The target is a DUF1876 domain-containing protein from Actinomycetes, and the sequence here may be just one domain of it. The binding site lies mostly across its beta strands, where aromatic and other nonpolar side chains mix with charged ones, and extends into neighboring loops.

Target sequence: MEYKQWNVQIWISEDDEDAVTTATVVLFTPDGKRHESVAHARRNPDDRPVPGIGDELAAGRALSDLASKLIEDGAQDVAQMASPA

Starting design, a 124-residue nanobody: DVQLVESGGGLVQPGGSLRLSCAYSGSIYNIKIVDWYRQAPGKERELVAGIILDGDDDADSTNYADSVKGRFTISRDSAKNTVYLQMNSLKPEDTAVYYCNAFKLVRGGPEHYWGQGTQVTVSS

Here is the predicted structure of the unmutated complex.
Amino acid sequence: MEYKQWNVQIWISEDDEDAVTTATVVLFTPDGKRHESVAHARRNPDDRPVPGIGDELAAGRALSDLASKLIEDGAQDVAQMASPA
Amino acid sequence: DVQLVESGGGLVQPGGSLRLSCAYSGSIYNIKIVDWYRQAPGKERELVAGIILDGDDDADSTNYADSVKGRFTISRDSAKNTVYLQMNSLKPEDTAVYYCNAFKLVRGGPEHYWGQGTQVTVSS
């Protein structure tokens, strides 16, 4: 049985001036590829600030984008094997 | 505002060793990842190894491409603002220009900074 471990790093920053939370996500895979995603969550200035909600929204969006990039890479790899140029 | 200078490349016979250095100028609080990439003629640039600068030197996380695992070791010396790539058991297929890349978190997300590269040639 073979086990593989992938590592995902998430950095979250909050910019009080713009009311924007930014999440940056990096996936390290052992095949020599790196996947990055950046996403943002902007609080409406009229809304009450709630600690941590911007973090979850930005991180969730970044992780969703990362998942999409992984699926795209997998679909391209399958297509390459079926009809190599 | 981040400068990266690679050094340590050269010509080496198969089975030989080289140590590459990537000296960066800037604040380590803002640089989160330093990576080594390589590009052989006619091929795409590929990730070789990466190190996450996540606090103290002994807490750093490292990643390697399968093609170099067990032969290459990435490390850093934060006092010298330098990341190293120790390359052992070199093969002709390791011939490439090796680039370091700094991943720096700035307002709004990450920025990438590249060095100009150092040539590694493995040939008998």
């Amino acid at each position: 049985m073979e086990y593989k471990q992938w590592n995902v790093q998430i950095w979250i920053s909050e910019d009080d001036e713009d009311a924007v939370t930014t999440a940056t996500v990096v996936l390290f895979t052992p095949d020599g590829k790196r996947h990055e995603s950046v996403a943002h969550a902007r609080r409406n200035p009229d809304d009450r600030p709630v600690p941590g909600i911007g973090d979850e929204l930005a991180a969730g969006r970044a992780l969703s984008d990362l998942a999409s990039k992984l699926i795209e890479d997998g679909a391209q790899d399958v297509a390459q094997m079926a009809s190599p140029a | 505002d981040v400068q990266l200078v690679e050094s340590g490349g050269g010509l080496v016979q198969p089975g030989g060793s080289l140590r590459l250095s990537c000296a960066y100028s800037g604040s380590i609080y803002n640089i989160k990842i330093v990576d080594w990439y390589r590009q052989a003629p006619g091929k795409e640039r590929e990730l070789v190894a990466g190190i996450i600068l996540d606090g103290d030197d002994d807490a750093d996380s490292t990643n390697y491409a399968d093609s170099v695992k067990g032969r290459f070791t990435i490390s850093r010396d934060s006092a010298k603002n330098t990341v190293y790539l120790q390359m052992n058991s070199l093969k002709p297929e390791d011939t490439a220009v090796y680039y370091c890349n700094a991943f720096k978190l700035v307002r709004g997300g990450p920025e990438h900074y590249w060095g100009q590269g150092t040539q590694v040639t493995v040939s008998s």

Residues are numbered sequentially along each chain, with no antibody numbering scheme. Nothing here is measured in a lab: every structure and outcome is computed. Each round tries one mutation on the working design, the best nanobody so far.

## Round 1: D35E

Between the working design and the D35E variant, the better predicted binder is the working design. The nanobody's D35, in CDR1, forms a salt bridge with the target's R34. Glutamate keeps that bridge and also rests against the arginine, so the contacts don't explain the drop. Perhaps the longer side chain fits less comfortably.

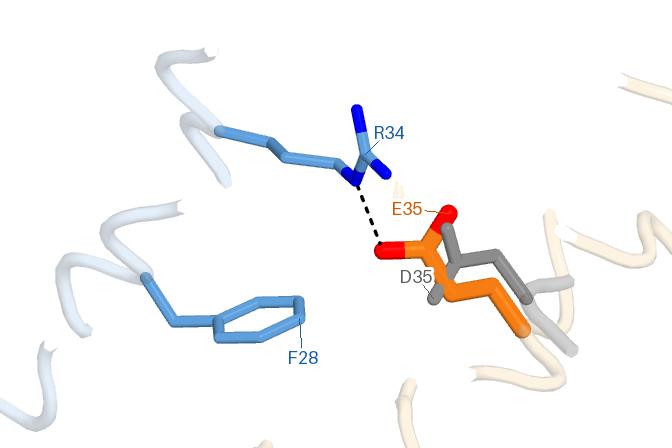
D35E beside the target's F28 and R34, with the old side chain in gray, the new one in orange and target residues in blue. The close-ups each come from a single predicted structure, whose polar contacts are dashed; the text counts only contacts that most of the models share.

## Round 2: I33P

With I33P, predicted binding falls sharply. This CDR1 isoleucine sits against a hydrophobic patch made of the target's W11, V26 and F28. With proline, the model cannot place the nanobody reliably. Proline restricts the backbone and has no amide hydrogen, so it may distort the loop as well as shrink the contact.

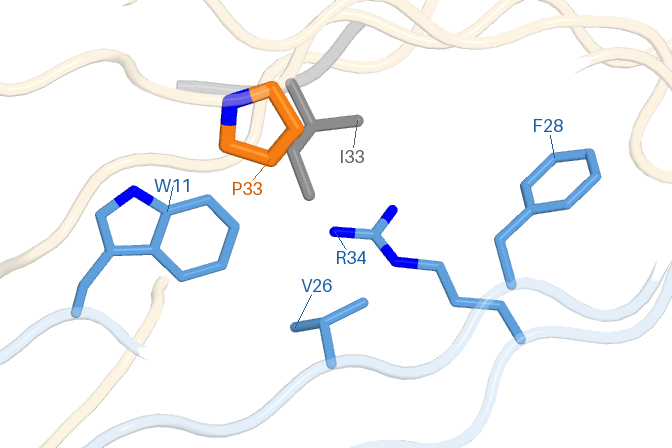
I33P with the target's W11, V26, F28 and R34.

## Round 3: L105W

The L105W variant behaves as a badly compromised binder in the model. L105, in CDR3, nestles against the target's W11 and T24, while the tryptophan version yields no trustworthy complex. A large, rigid ring system probably lacks room where leucine fits.

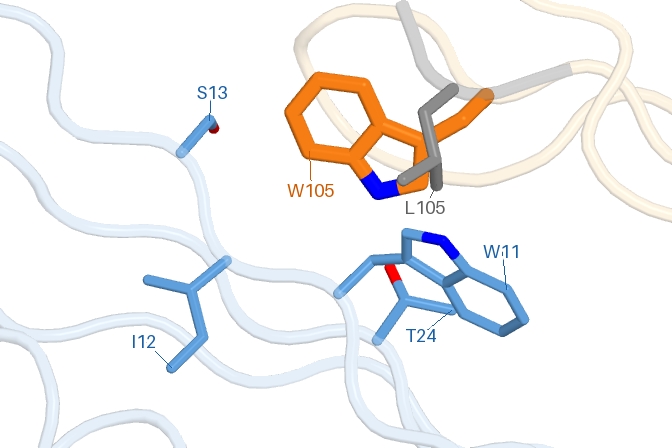
L105W with the target's W11, I12, S13 and T24.

## Round 4: G109I

Given G109I, the model expects essentially unaltered binding. This CDR3 glycine grazes the target's T22, T24 and V38, and isoleucine only grazes T22, V38 and H40. The nanobody's G108 picks up a backbone hydrogen bond to the target's T24, without apparent benefit. We keep the glycine.

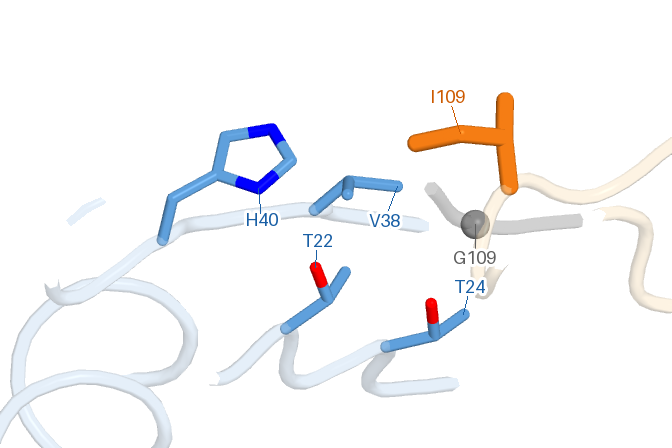
G109I with the target's T22, T24, V38 and H40.

## Round 5: G108N

G108N looks like a non-event for predicted binding. Glycine and asparagine at this CDR3 position both just brush the target's T22, V38 and H40. The new amide could form hydrogen bonds but finds no steady partner, and the working design stays as it is.

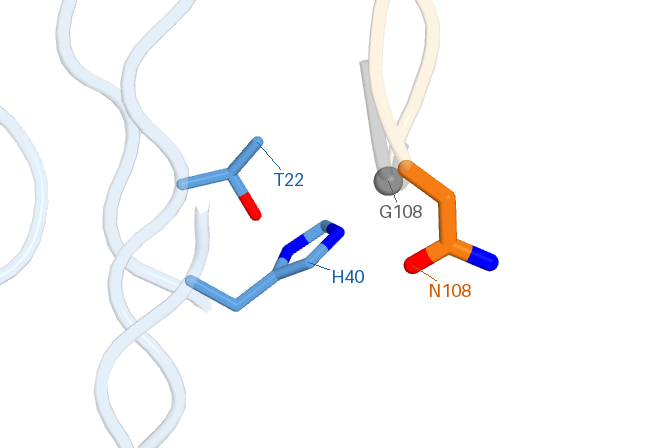
G108N with the target's T22 and H40.

## Round 6: F103W

After F103W, the target is predicted to be bound less well. F103, in CDR3, lies against the target's W11, T24, V26 and E36. Tryptophan keeps V26 and E36 and reaches R34, but gives up W11 and T24.

The nanobody's I33 and I52 also lose the target's F28, which its L47 now touches, and its P110 loses V38. The bigger ring seems to nudge the whole interface out of position.

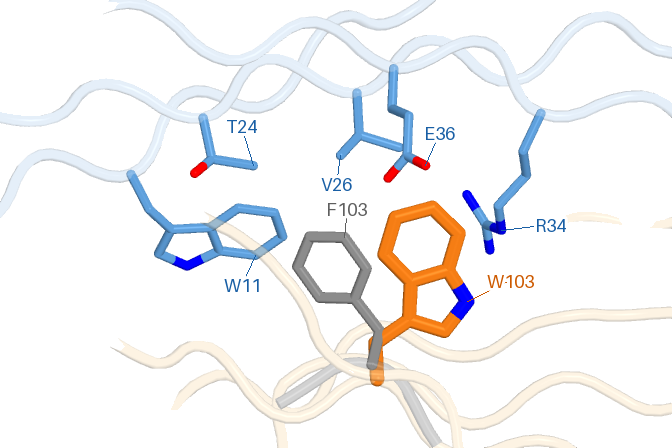
F103W with the target's W11, T24, V26, R34 and E36.

## Round 7: D35N

The working design is predicted to outperform the D35N variant. Asparagine is close to aspartate in shape but uncharged: the salt bridge to the target's R34 disappears, leaving faint contact with R34 and F28. Together with D35E, this suggests that both charge and length matter.

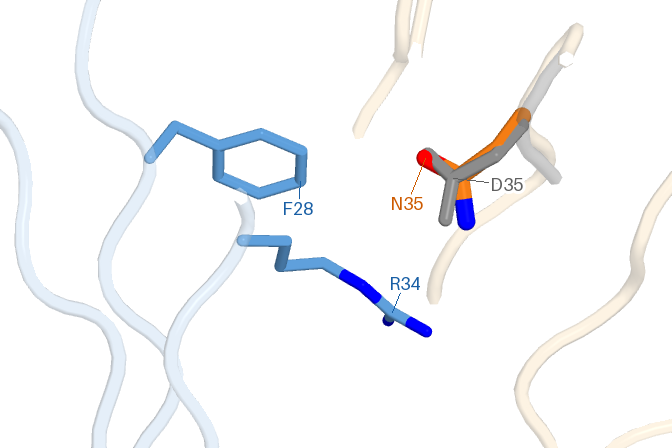
D35N with the target's F28 and R34.

## Round 8: D54G

With D54G, predicted binding stays put. D54, in CDR2, only skims the target's Q9, and glycine makes no lasting contact at all. The side chain seems to contribute little, but removing it gains nothing, so it stays.

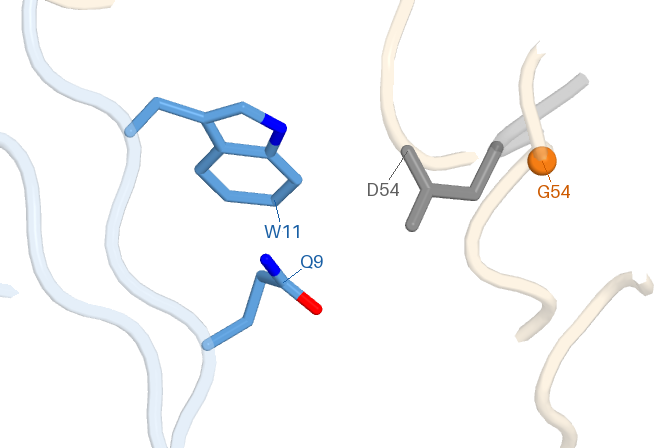
D54G with the target's Q9 and W11.

## Round 9: K32L

The K32L variant comes out as a weaker binder in the model. The nanobody's K32, in CDR1, leans on the target's W11, and so does leucine, so the contacts offer no explanation. Lysine can lay its long chain along an aromatic ring and attract the ring with its positive charge, which may be what leucine lacks.

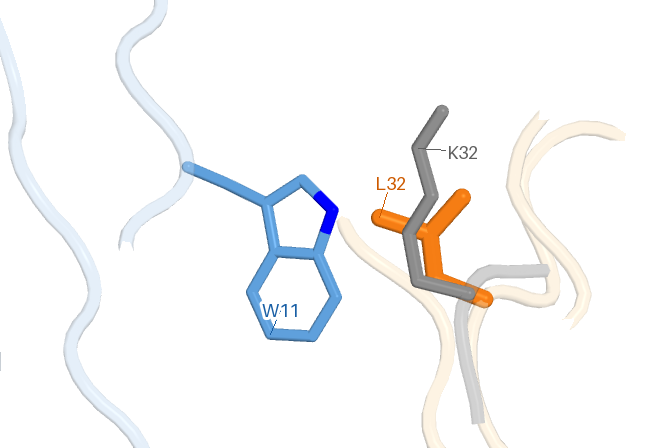
K32L with the target's W11.

## Round 10: R107Y

For R107Y, the model expects diminished binding. R107, in CDR3, forms salt bridges with the target's D15 and D18, at the acidic end of the site. Tyrosine hardly reaches either, and losing the charge attraction is the likely cost.

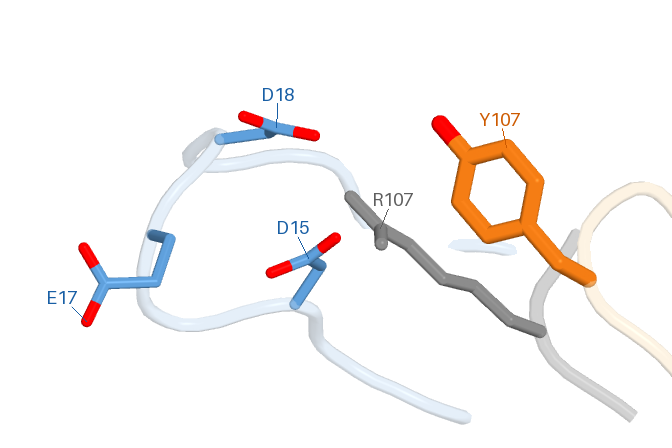
R107Y with the target's D15, E17 and D18.

## Round 11: I33W

I33W reads as a loss for predicted binding. Like isoleucine, tryptophan touches the target's W11, V26 and F28. It adds R34, which the nanobody's L47 now meets too. A longer contact list need not mean a better fit, and this spot may favor a compact hydrophobic side chain.

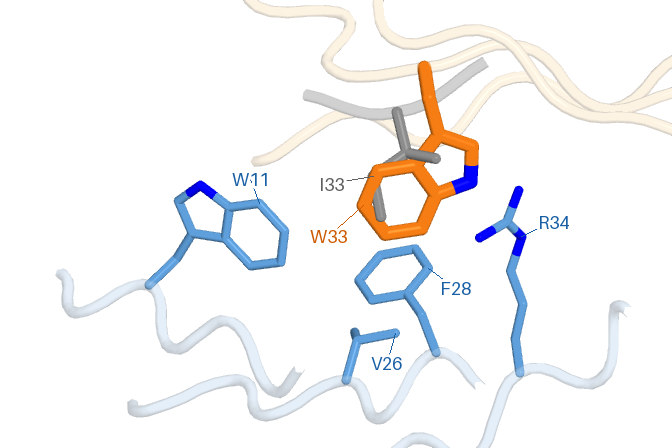
I33W with the target's W11, V26, F28 and R34.

## Round 12: D35H

Following D35H, the target is expected to be bound far worse. Aspartate's salt bridge to the target's R34 gives way to a complex the model cannot settle on. Histidine is both bulkier and without negative charge, so it may combine the drawbacks of glutamate and asparagine.

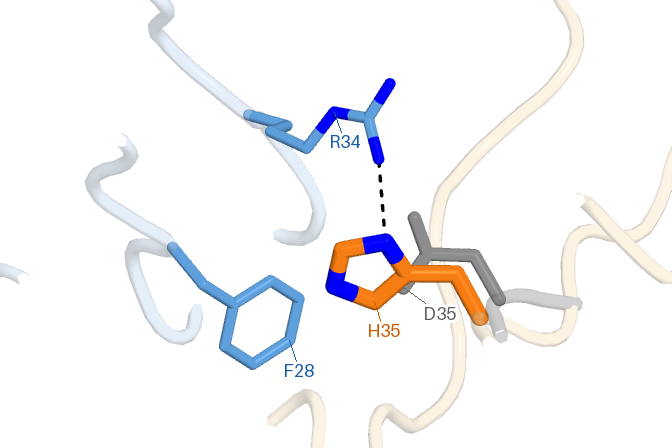
D35H with the target's F28 and R34.

## Round 13: G108Y

Of the working design and the G108Y variant, the better predicted binder is the variant. Glycine merely brushes the target's T22, V38 and H40. Tyrosine lies against D18 and V20, hydrogen bonds to D18 and makes a backbone hydrogen bond with H40. Elsewhere, the nanobody's L47 gains contact with the target's R34.

Tyrosine offers a broad ring with a polar tip, and it appears to reach surface that asparagine could not. G108Y joins the working design.

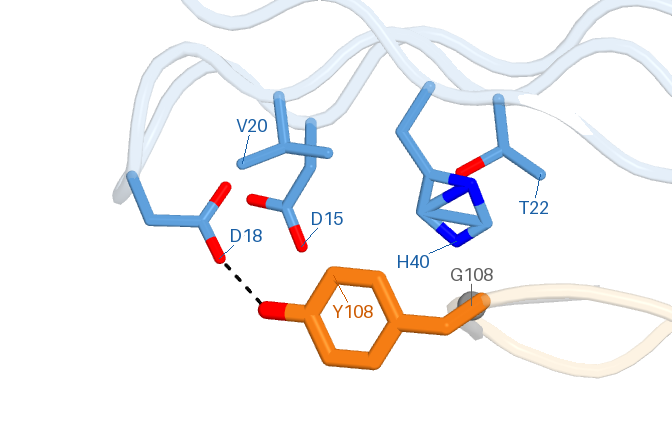
G108Y with the target's D15, D18, V20, T22 and H40.

## Round 14: R107L

With R107L, predicted binding goes down. The nanobody's R107 now forms salt bridges with the target's E17 as well as D15 and D18. Leucine trades these for a nonpolar contact with D15 and a backbone hydrogen bond to S13.

The neighboring Y108 gains a hydrogen bond to the target's D15, but loses its packing against D18 and its backbone bond with H40. The nanobody's L47 also leaves R34. Arginine may therefore both match the acidic patch and hold its neighbor in place.

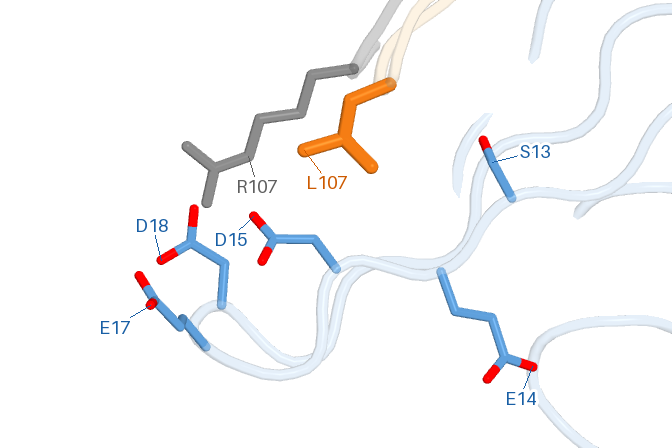
R107L with the target's S13, E14, D15, E17 and D18.

## Round 15: I33R

The I33R variant is modelled as a severely weakened binder. Arginine abandons isoleucine's contacts with the target's W11 and V26 and only grazes F28. The nanobody's I52 loses F28 while its L47 picks it up, and its Y37 meets and hydrogen bonds to the target's R34. A long, positive side chain probably suits neither the hydrophobic patch nor the arginine beside it.

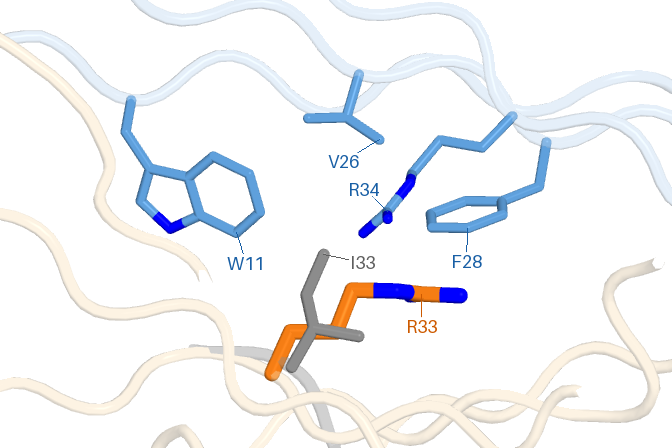
I33R with the target's W11, V26, F28 and R34.

## Round 16: I52Y

Given I52Y, the model expects improved binding. In the working design, this CDR2 isoleucine touches the target's F28. Tyrosine instead rests against Q9 and W11 and hydrogen bonds to R34. The nanobody's I33 shifts from F28 to R34, while its framework residue L47 takes up F28.

A ring with a hydroxyl seems well matched to a spot where aromatic and polar residues meet. I52Y is carried forward alongside G108Y.

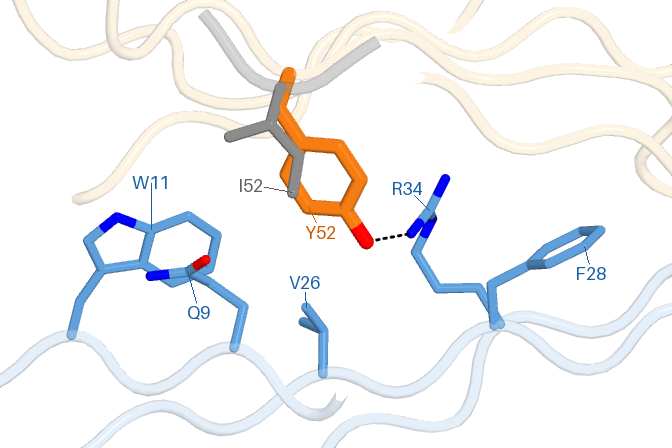
I52Y with the target's Q9, W11, V26, F28 and R34.

## Round 17: R107Y

Tried on the updated working design, R107Y is again a predicted loss. Arginine lies against the target's D15 and pairs its charge with D15, E17 and D18. Tyrosine this time touches and hydrogen bonds to D15 and makes a backbone hydrogen bond to S13, but the salt bridges are gone.

The nanobody's Y108 also loses its packing against the target's D18 and V20 and its backbone bond with H40. As with leucine, neutral contacts apparently cannot replace the charge.

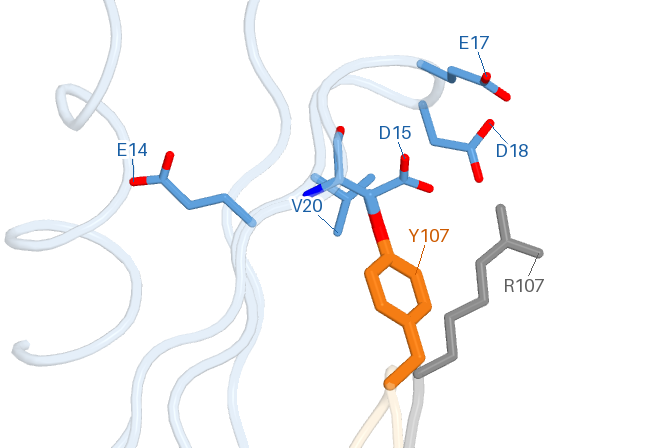
R107Y with the target's E14, D15, E17, D18 and V20.

## Round 18: P110V

After P110V, the target is predicted to be bound about as well as before. Proline and valine at this CDR3 position both sit against the target's T24 and V38. The nanobody's H112 gains packing against E36, while its R107 loses packing against D15. Either small nonpolar side chain seems adequate, and proline stays.

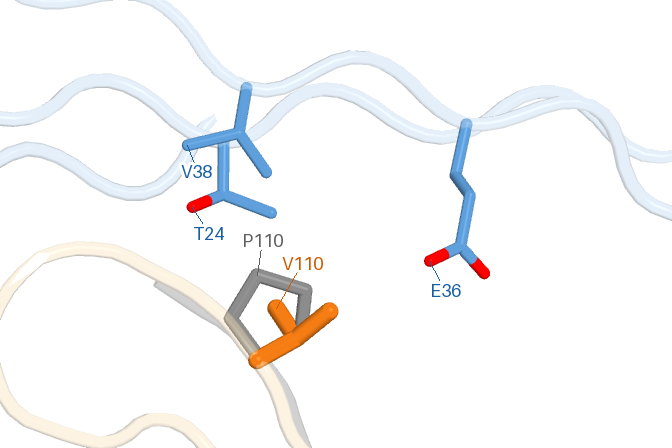
P110V with the target's T24, E36 and V38.

The best design overall carries I52Y/G108Y. It is predicted to bind far better than the start, with a confidently modelled interface.

Final sequence: DVQLVESGGGLVQPGGSLRLSCAYSGSIYNIKIVDWYRQAPGKERELVAGIYLDGDDDADSTNYADSVKGRFTISRDSAKNTVYLQMNSLKPEDTAVYYCNAFKLVRYGPEHYWGQGTQVTVSS

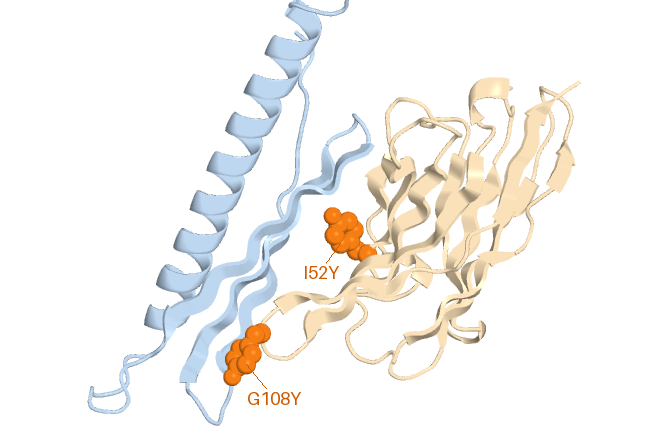
The whole final complex, with the target in pale blue, the nanobody in pale orange and the side chains that differ from the start as orange spheres.

## What this target wants

The predictions favor closely fitted side chains around the target's W11, T24 and V26. On the nanobody, that means a compact hydrophobic I33, with F103 and L105 rather than tryptophan, and K32 rather than leucine against W11. Proline and arginine at position 33 are especially costly.

They also favor matched charges: the nanobody's short, acidic D35 for the target's R34, and its R107 for the target's D15, E17 and D18. Avoid neutralizing either, or lengthening the aspartate.

The predicted gains come from tyrosines that combine packing with hydrogen bonding, Y52 at the target's Q9, W11 and R34, and Y108 at its D18, V20 and H40. Nanobody positions 54, 109 and 110 tolerate the substitutions tried.

Other modelled contacts are untested by mutation. The nanobody's L47 and N63 engage the target's F28 and R34, its L47 and D66 make backbone hydrogen bonds with the target's G32 and P30 respectively, and its H112 hydrogen bonds to E36. Overall, the predictions favor preserving the hydrophobic center and the charge pairs, and adding polar aromatic side chains where there is room beside them.